# Substitutions in a minibinder against a polymerase nucleotidyl transferase domain

The target was a polymerase nucleotidyl transferase domain-containing protein from Eubacteriales. Its site comprised a helix bearing aliphatic, basic and acidic side chains, a neighbouring strand, and nearby loops and helical segments.

Target sequence: MIKEIKKDVSYKLEDEVKSEITKVKNTILDDFNDAYIYIFGSIAKGCYSKVSDIDILVLISIDKSVKEIRQIRHTLEDKIEKLILDREVDLKIYDKDRFYQLSTKPSFESEILDDLIDIRMW

Starting binder sequence: STFYEDLRDVLRLAMQDIKAQPSKEAGFALLRYAAEDIFLVLNFYAPFGAKTVDELVDFGVDVLREFVENNGDIEETTEEIVAFFRKKLSQ

The 91-residue binder met the site mainly through its first two helices. All structures and binding outcomes were predicted from models of the complex, and none was measured. Each trial altered the incumbent, the best binder up to that point, and was compared with it.

## Trial 1: Glu36Asn

The prediction for Glu36Asn was better binding. On binder helix 2, Glu36 had formed a salt bridge with target Lys92 but lay close to the like-charged Asp90. Asn36 hydrogen-bonded to both strand residues, suggesting that a neutral amide relieved repulsion while preserving polar contact. Binder Asp37 also gained a hydrogen bond to target His74. The substitution was carried forward.

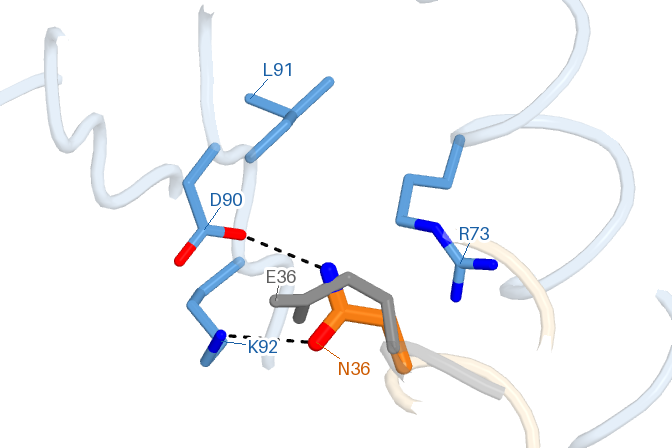
Glu36Asn beside target Arg73, Asp90 and Lys92, with the old side chain gray, the new one orange and target residues blue. Here and below, any dashes link polar atoms that lie close in one sampled model; the text counts only contacts that most of the models share.

## Trial 2: Asp37Lys

Asp37Lys was read as a probable large loss in affinity. Asp37, on binder helix 2, had formed salt bridges with target Arg70 and Arg73. Lysine presumably brought repulsion to this basic patch, although the variant could not be placed reliably. Asp37 was retained.

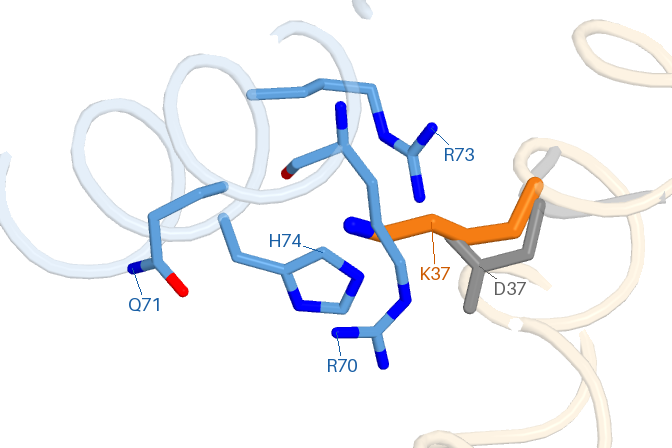
Asp37Lys laid onto the incumbent's pose, near target Arg70, Arg73 and His74.

## Trial 3: Tyr33Met

The Tyr33Met variant was predicted to engage the target less strongly than the incumbent. At this helix 2 position, methionine preserved packing against target Glu77 and a backbone hydrogen bond with Arg73, but lost the tyrosine's hydrogen bond to Glu81. The lack of a side-chain donor probably accounted for the decline, and the variant was set aside.

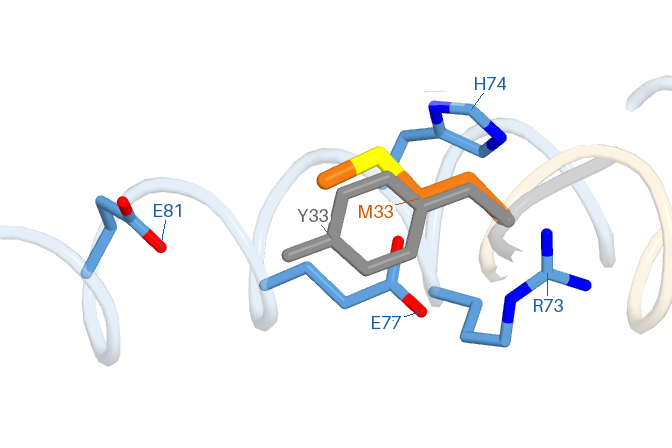
Tyr33Met with target Arg73, Glu77 and Glu81.

## Trial 4: Leu13Phe, Phe39Asn and Phe44Val

Predicted affinity for Leu13Phe, Phe39Asn and Phe44Val together was severely compromised. On helix 1, Phe13 lay against target Arg70 as leucine had. On helix 2, Phe39 had rested against target Lys92 and Phe108, whereas Asn39 only grazed Lys92 and Tyr94. Val44 kept contact with target Val66 but no longer reached Ser65 or Ile69. Reduced nonpolar packing was a plausible cause, though no single substitution could be blamed. None was kept.

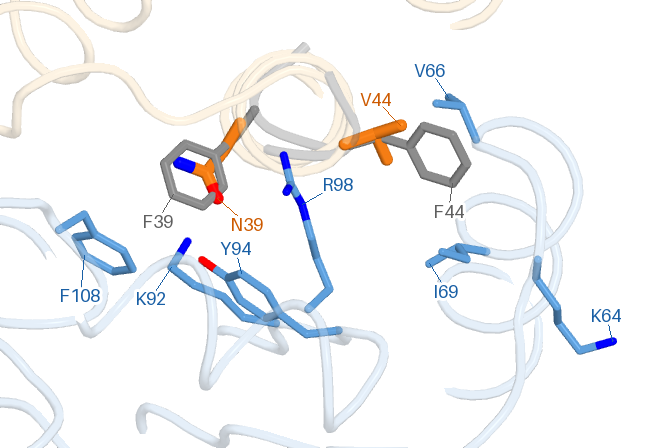
Phe44Val and Phe39Asn with target Val66, Ile69, Lys92 and Phe108.

## Trial 5: Ala14Thr

For Ala14Thr, the prediction was essentially no difference. Both side chains at this helix 1 position only skimmed target Arg70, so the added hydroxyl apparently had little to act on. Ala14 remained.

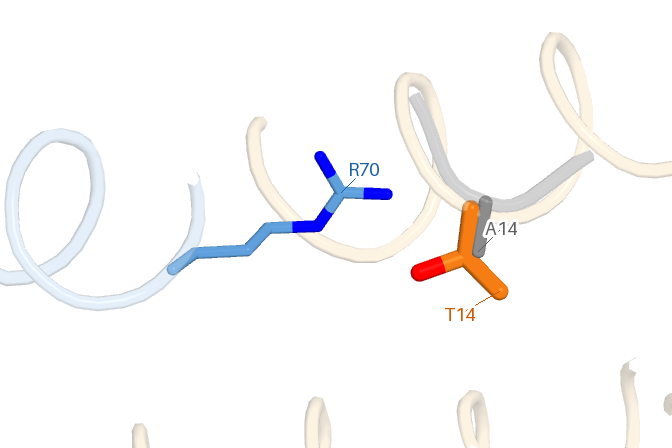
Ala14Thr near target Arg70.

## Trial 6: Asp37Tyr, Phe39Glu and Tyr45Phe

The models indicated a probable large loss in affinity for Asp37Tyr, Phe39Glu and Tyr45Phe. These helix 2 changes removed the carboxylate paired with target Arg70 and Arg73 and put a charge where a ring had met target Phe108. Binder Tyr45 had made only marginal contact. No dependable pose emerged, leaving the individual effects unresolved, and the incumbent stood.

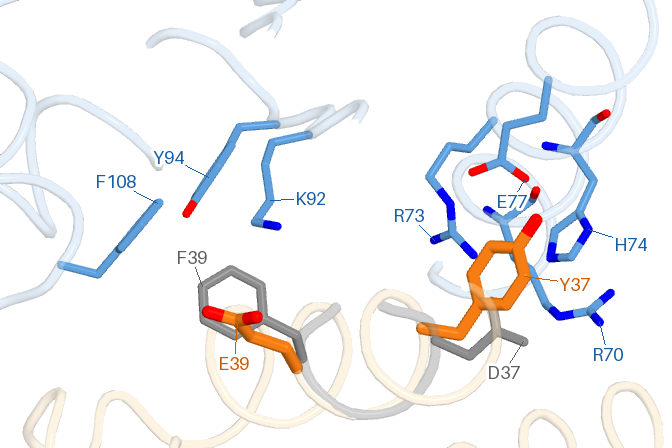
Asp37Tyr and Phe39Glu laid onto the incumbent's pose, near target Arg70, Arg73, Lys92 and Phe108.

## Trial 7: Asp37Leu

The Asp37Leu variant was predicted to bind far less strongly than the incumbent. Its placement was uncertain, but leucine could not reproduce the salt bridges to target Arg70 and Arg73 or the hydrogen bond to His74. Because a neutral replacement also fared badly, losing the carboxylate probably mattered even without lysine's repulsion. Asp37 again stayed.

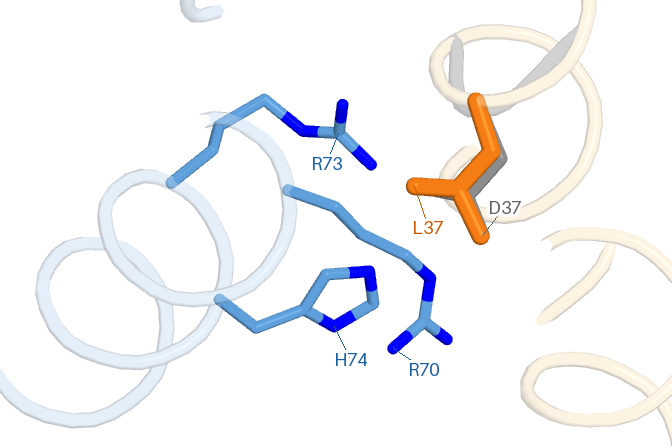
Asp37Leu laid onto the incumbent's pose, beside target Arg70, Arg73 and His74.

## Trial 8: Ala46Gly

Predicted affinity for Ala46Gly was improved. In the loop after binder helix 2, both residues made a backbone hydrogen bond with target Arg98. Binder Phe39 gained packing against target Tyr94, while binder Asn43 lost hydrogen bonds to target Tyr94 and Glu109, and binder Phe44 lost contact with target Ser65. Glycine may have eased the turn, but the contacts did not clearly explain the gain. Gly46 was carried forward.

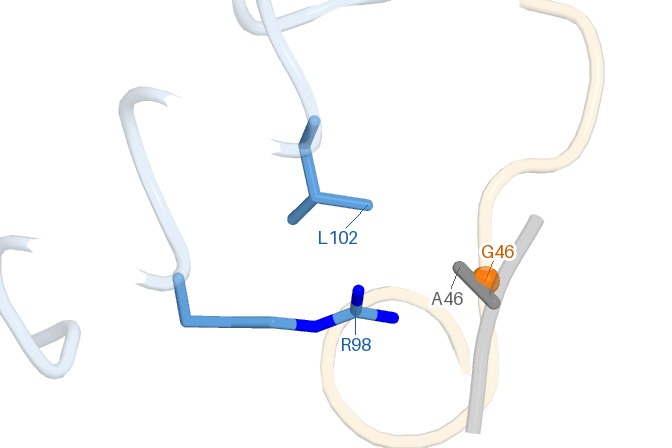
Ala46Gly with target Arg98 and Leu102.

## Trial 9: Asp6Leu

The prediction for Asp6Leu was far worse binding. Asp6, on binder helix 1, had rested against target Val66, a seemingly suitable neighbour for leucine, yet the variant had no reliable bound arrangement. That contact did not explain the loss. Asp6 was retained.

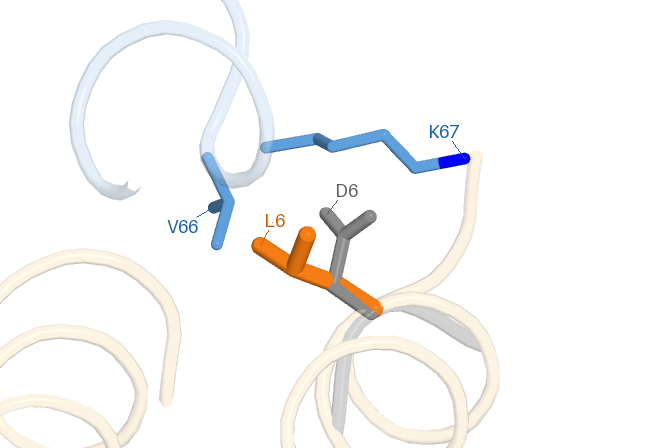
Asp6Leu laid onto the incumbent's pose, near target Val66 and Lys67.

## Trial 10: Tyr33Arg, Asn43Ser and Pro47Gln

Tyr33Arg, Asn43Ser and Pro47Gln were read as a probable gain in affinity. Where tyrosine had touched target Glu77 and hydrogen-bonded to Glu81, Arg33 formed salt bridges with Glu77, Asp78 and Glu81 and lay against His74. Ser43, on helix 2, kept a backbone hydrogen bond with target Arg98 but gave up packing against Tyr94. In the loop, Gln47 met target Leu102 as proline had. Charge pairing with the acidic patch was a plausible contributor, though it was not tested alone. All three substitutions were carried forward.

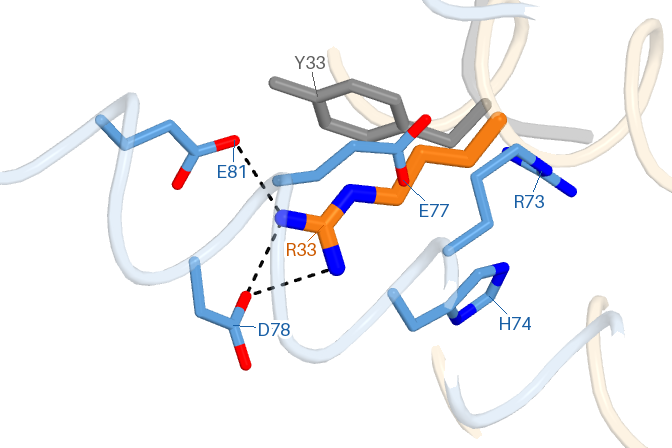
Tyr33Arg with target His74, Glu77, Asp78 and Glu81.

## Trial 11: Asp6Trp

The Asp6Trp variant was predicted to engage the target far more weakly than the incumbent. The binder shifted, with Trp6 meeting target Phe108 instead of Val66. Binder Asp9 and Leu13 lost their respective salt bridge and packing with target Lys67, and binder Arg33 lost packing against target Glu77. Together with Asp6Leu, this suggested that larger hydrophobic residues here disturbed the binding arrangement. The variant was dropped.

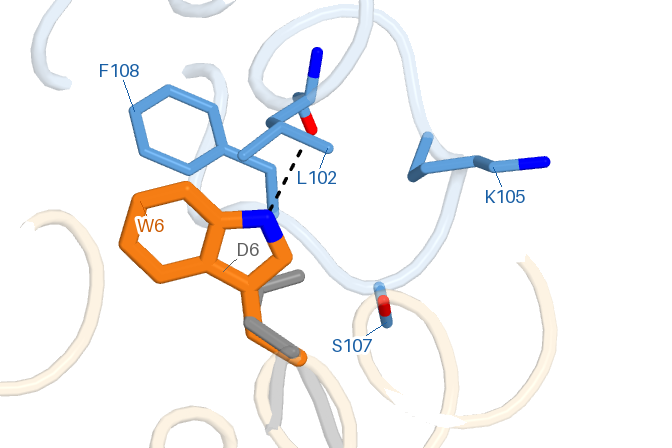
Asp6Trp with the incumbent laid onto the new pose, near target Leu102, Lys105 and Phe108.

## Trial 12: Leu40Tyr

Predicted affinity for Leu40Tyr was compromised. Leu40, on binder helix 2, had nestled against target Val66, Ile69 and Arg70. Tyrosine exchanged the Arg70 contact for one with target Tyr94, which binder Phe39 ceased to pack against, and nearby hydrogen bonds rearranged. The larger ring probably fitted less well, and Leu40 stayed.

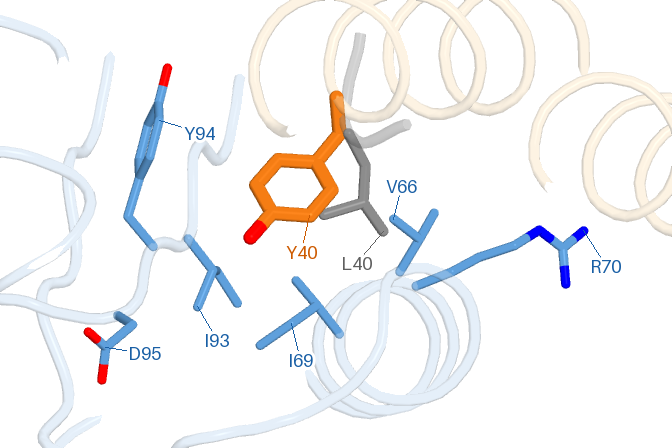
Leu40Tyr among target Val66, Ile69, Arg70 and Tyr94.

## Trial 13: Leu13Ala, Arg32Thr and Phe44Met

For Leu13Ala, Arg32Thr and Phe44Met, the prediction was worse binding. Ala13 surrendered most of leucine's packing against target Lys67 and Arg70, and Thr32, on helix 2, lost the salt bridge to target Asp53. Met44 still covered target Val66 and Ile69. Salt bridges from binder Asp9 to target Lys67 and binder Arg33 to target Glu81 also disappeared. Any of these losses could have contributed, and the set was rejected.

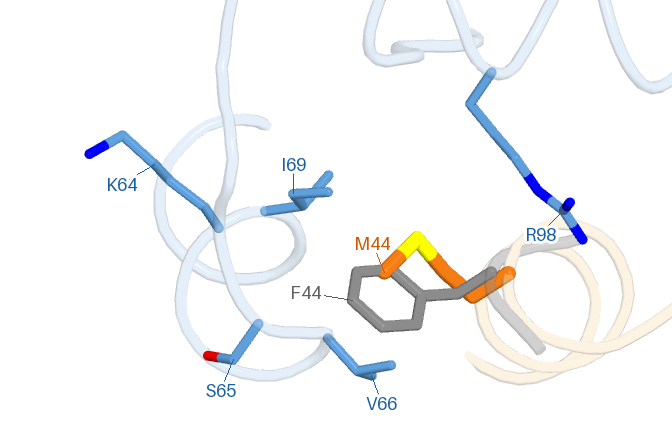
Phe44Met with target Val66, Ile69 and Arg98.

## Trial 14: Tyr45Arg

Tyr45Arg probably made no real difference to modelled affinity. At the end of binder helix 2, tyrosine had leaned on target Val66, whereas arginine only brushed Arg98. The position appeared to contribute little, and Tyr45 remained.

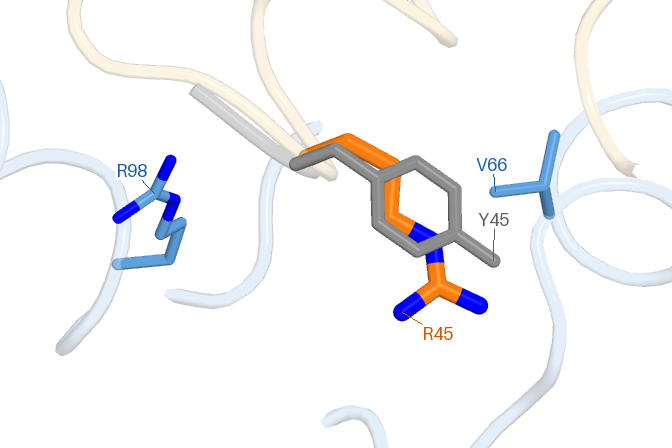
Tyr45Arg near target Val66 and Arg98.

## Trial 15: Gln16Glu, Arg33Lys and Gln47Ser

The variant with Gln16Glu, Arg33Lys and Gln47Ser was predicted to bind less strongly than the incumbent. Position 16, on helix 1, made no persistent contact in either form, and Lys33 reproduced arginine's salt bridges. Ser47 largely withdrew from target Leu102, and binder Gly46 lost its backbone hydrogen bond with target Arg98, while packing elsewhere was both gained and lost. The contacts singled out no cause. The incumbent was kept.

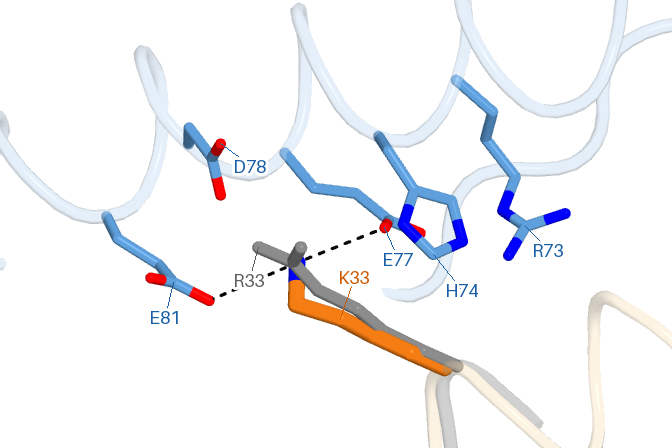
Arg33Lys with target Glu77, Asp78 and Glu81.

## Trial 16: Leu13Trp, Arg33Val and Asn36Glu

Predicted affinity for Leu13Trp, Arg33Val and Asn36Glu was compromised. Trp13 maintained packing against target Lys67 and Arg70, but Val33 lost the salt bridges to the acidic patch. Glu36 paired with target Lys92 while returning a negative charge beside Asp90. Poorer charge matching was a likely explanation, consistent with trial 1, although the effects were not separated. None was adopted.

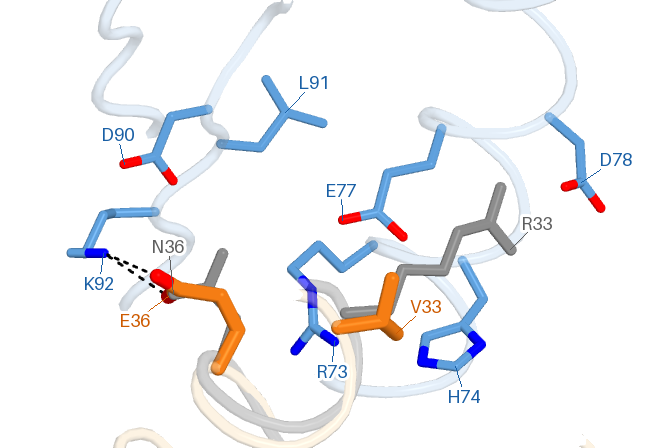
Arg33Val and Asn36Glu with target Glu77, Asp78, Asp90 and Lys92.

## Final design: Tyr33Arg, Glu36Asn, Asn43Ser, Ala46Gly and Pro47Gln

The best design was that of trial 10, which was predicted to bind far better than the starting binder and had a confidently modelled interface.

Final binder sequence: STFYEDLRDVLRLAMQDIKAQPSKEAGFALLRRAANDIFLVLSFYGQFGAKTVDELVDFGVDVLREFVENNGDIEETTEEIVAFFRKKLSQ

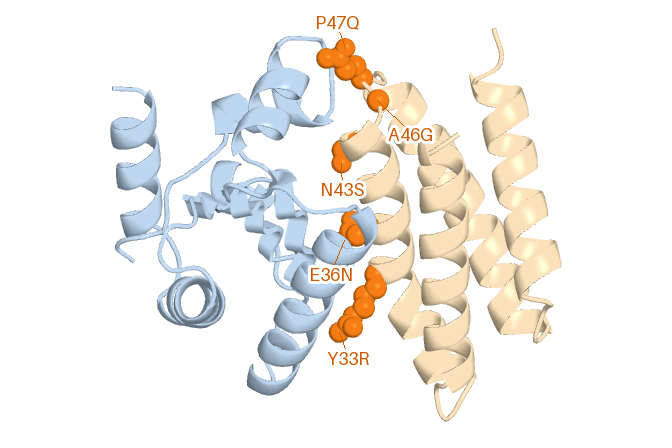
The final complex, with the target pale blue, the binder pale orange and side chains that differ from the start as orange spheres.

The predictions favored a helix 2 that matched the target's local charges. The clearest preferences were aspartate at binder position 37, facing target Arg70 and Arg73, and a neutral amide at 36, bridging target Asp90 and Lys92. Arginines at 32 and 33 paired with target Asp53 and the Glu77, Asp78 and Glu81 patch, respectively, though their support came from combined substitutions.

For packing, the models favored leucine at 40 against target Val66, Ile69 and Arg70 and, less certainly, bulky nonpolar residues at 39 and 44. Glycine suited loop position 46. Helix 1 supplied Val10 and Leu13 for packing, with Asp9 and Asp17 opposite target Lys67 and Arg70. The predictions argued against removing the carboxylate at 37, placing glutamate at 36, using a purely nonpolar residue at 33, enlarging 40 to tyrosine, or putting a large hydrophobic side chain at 6.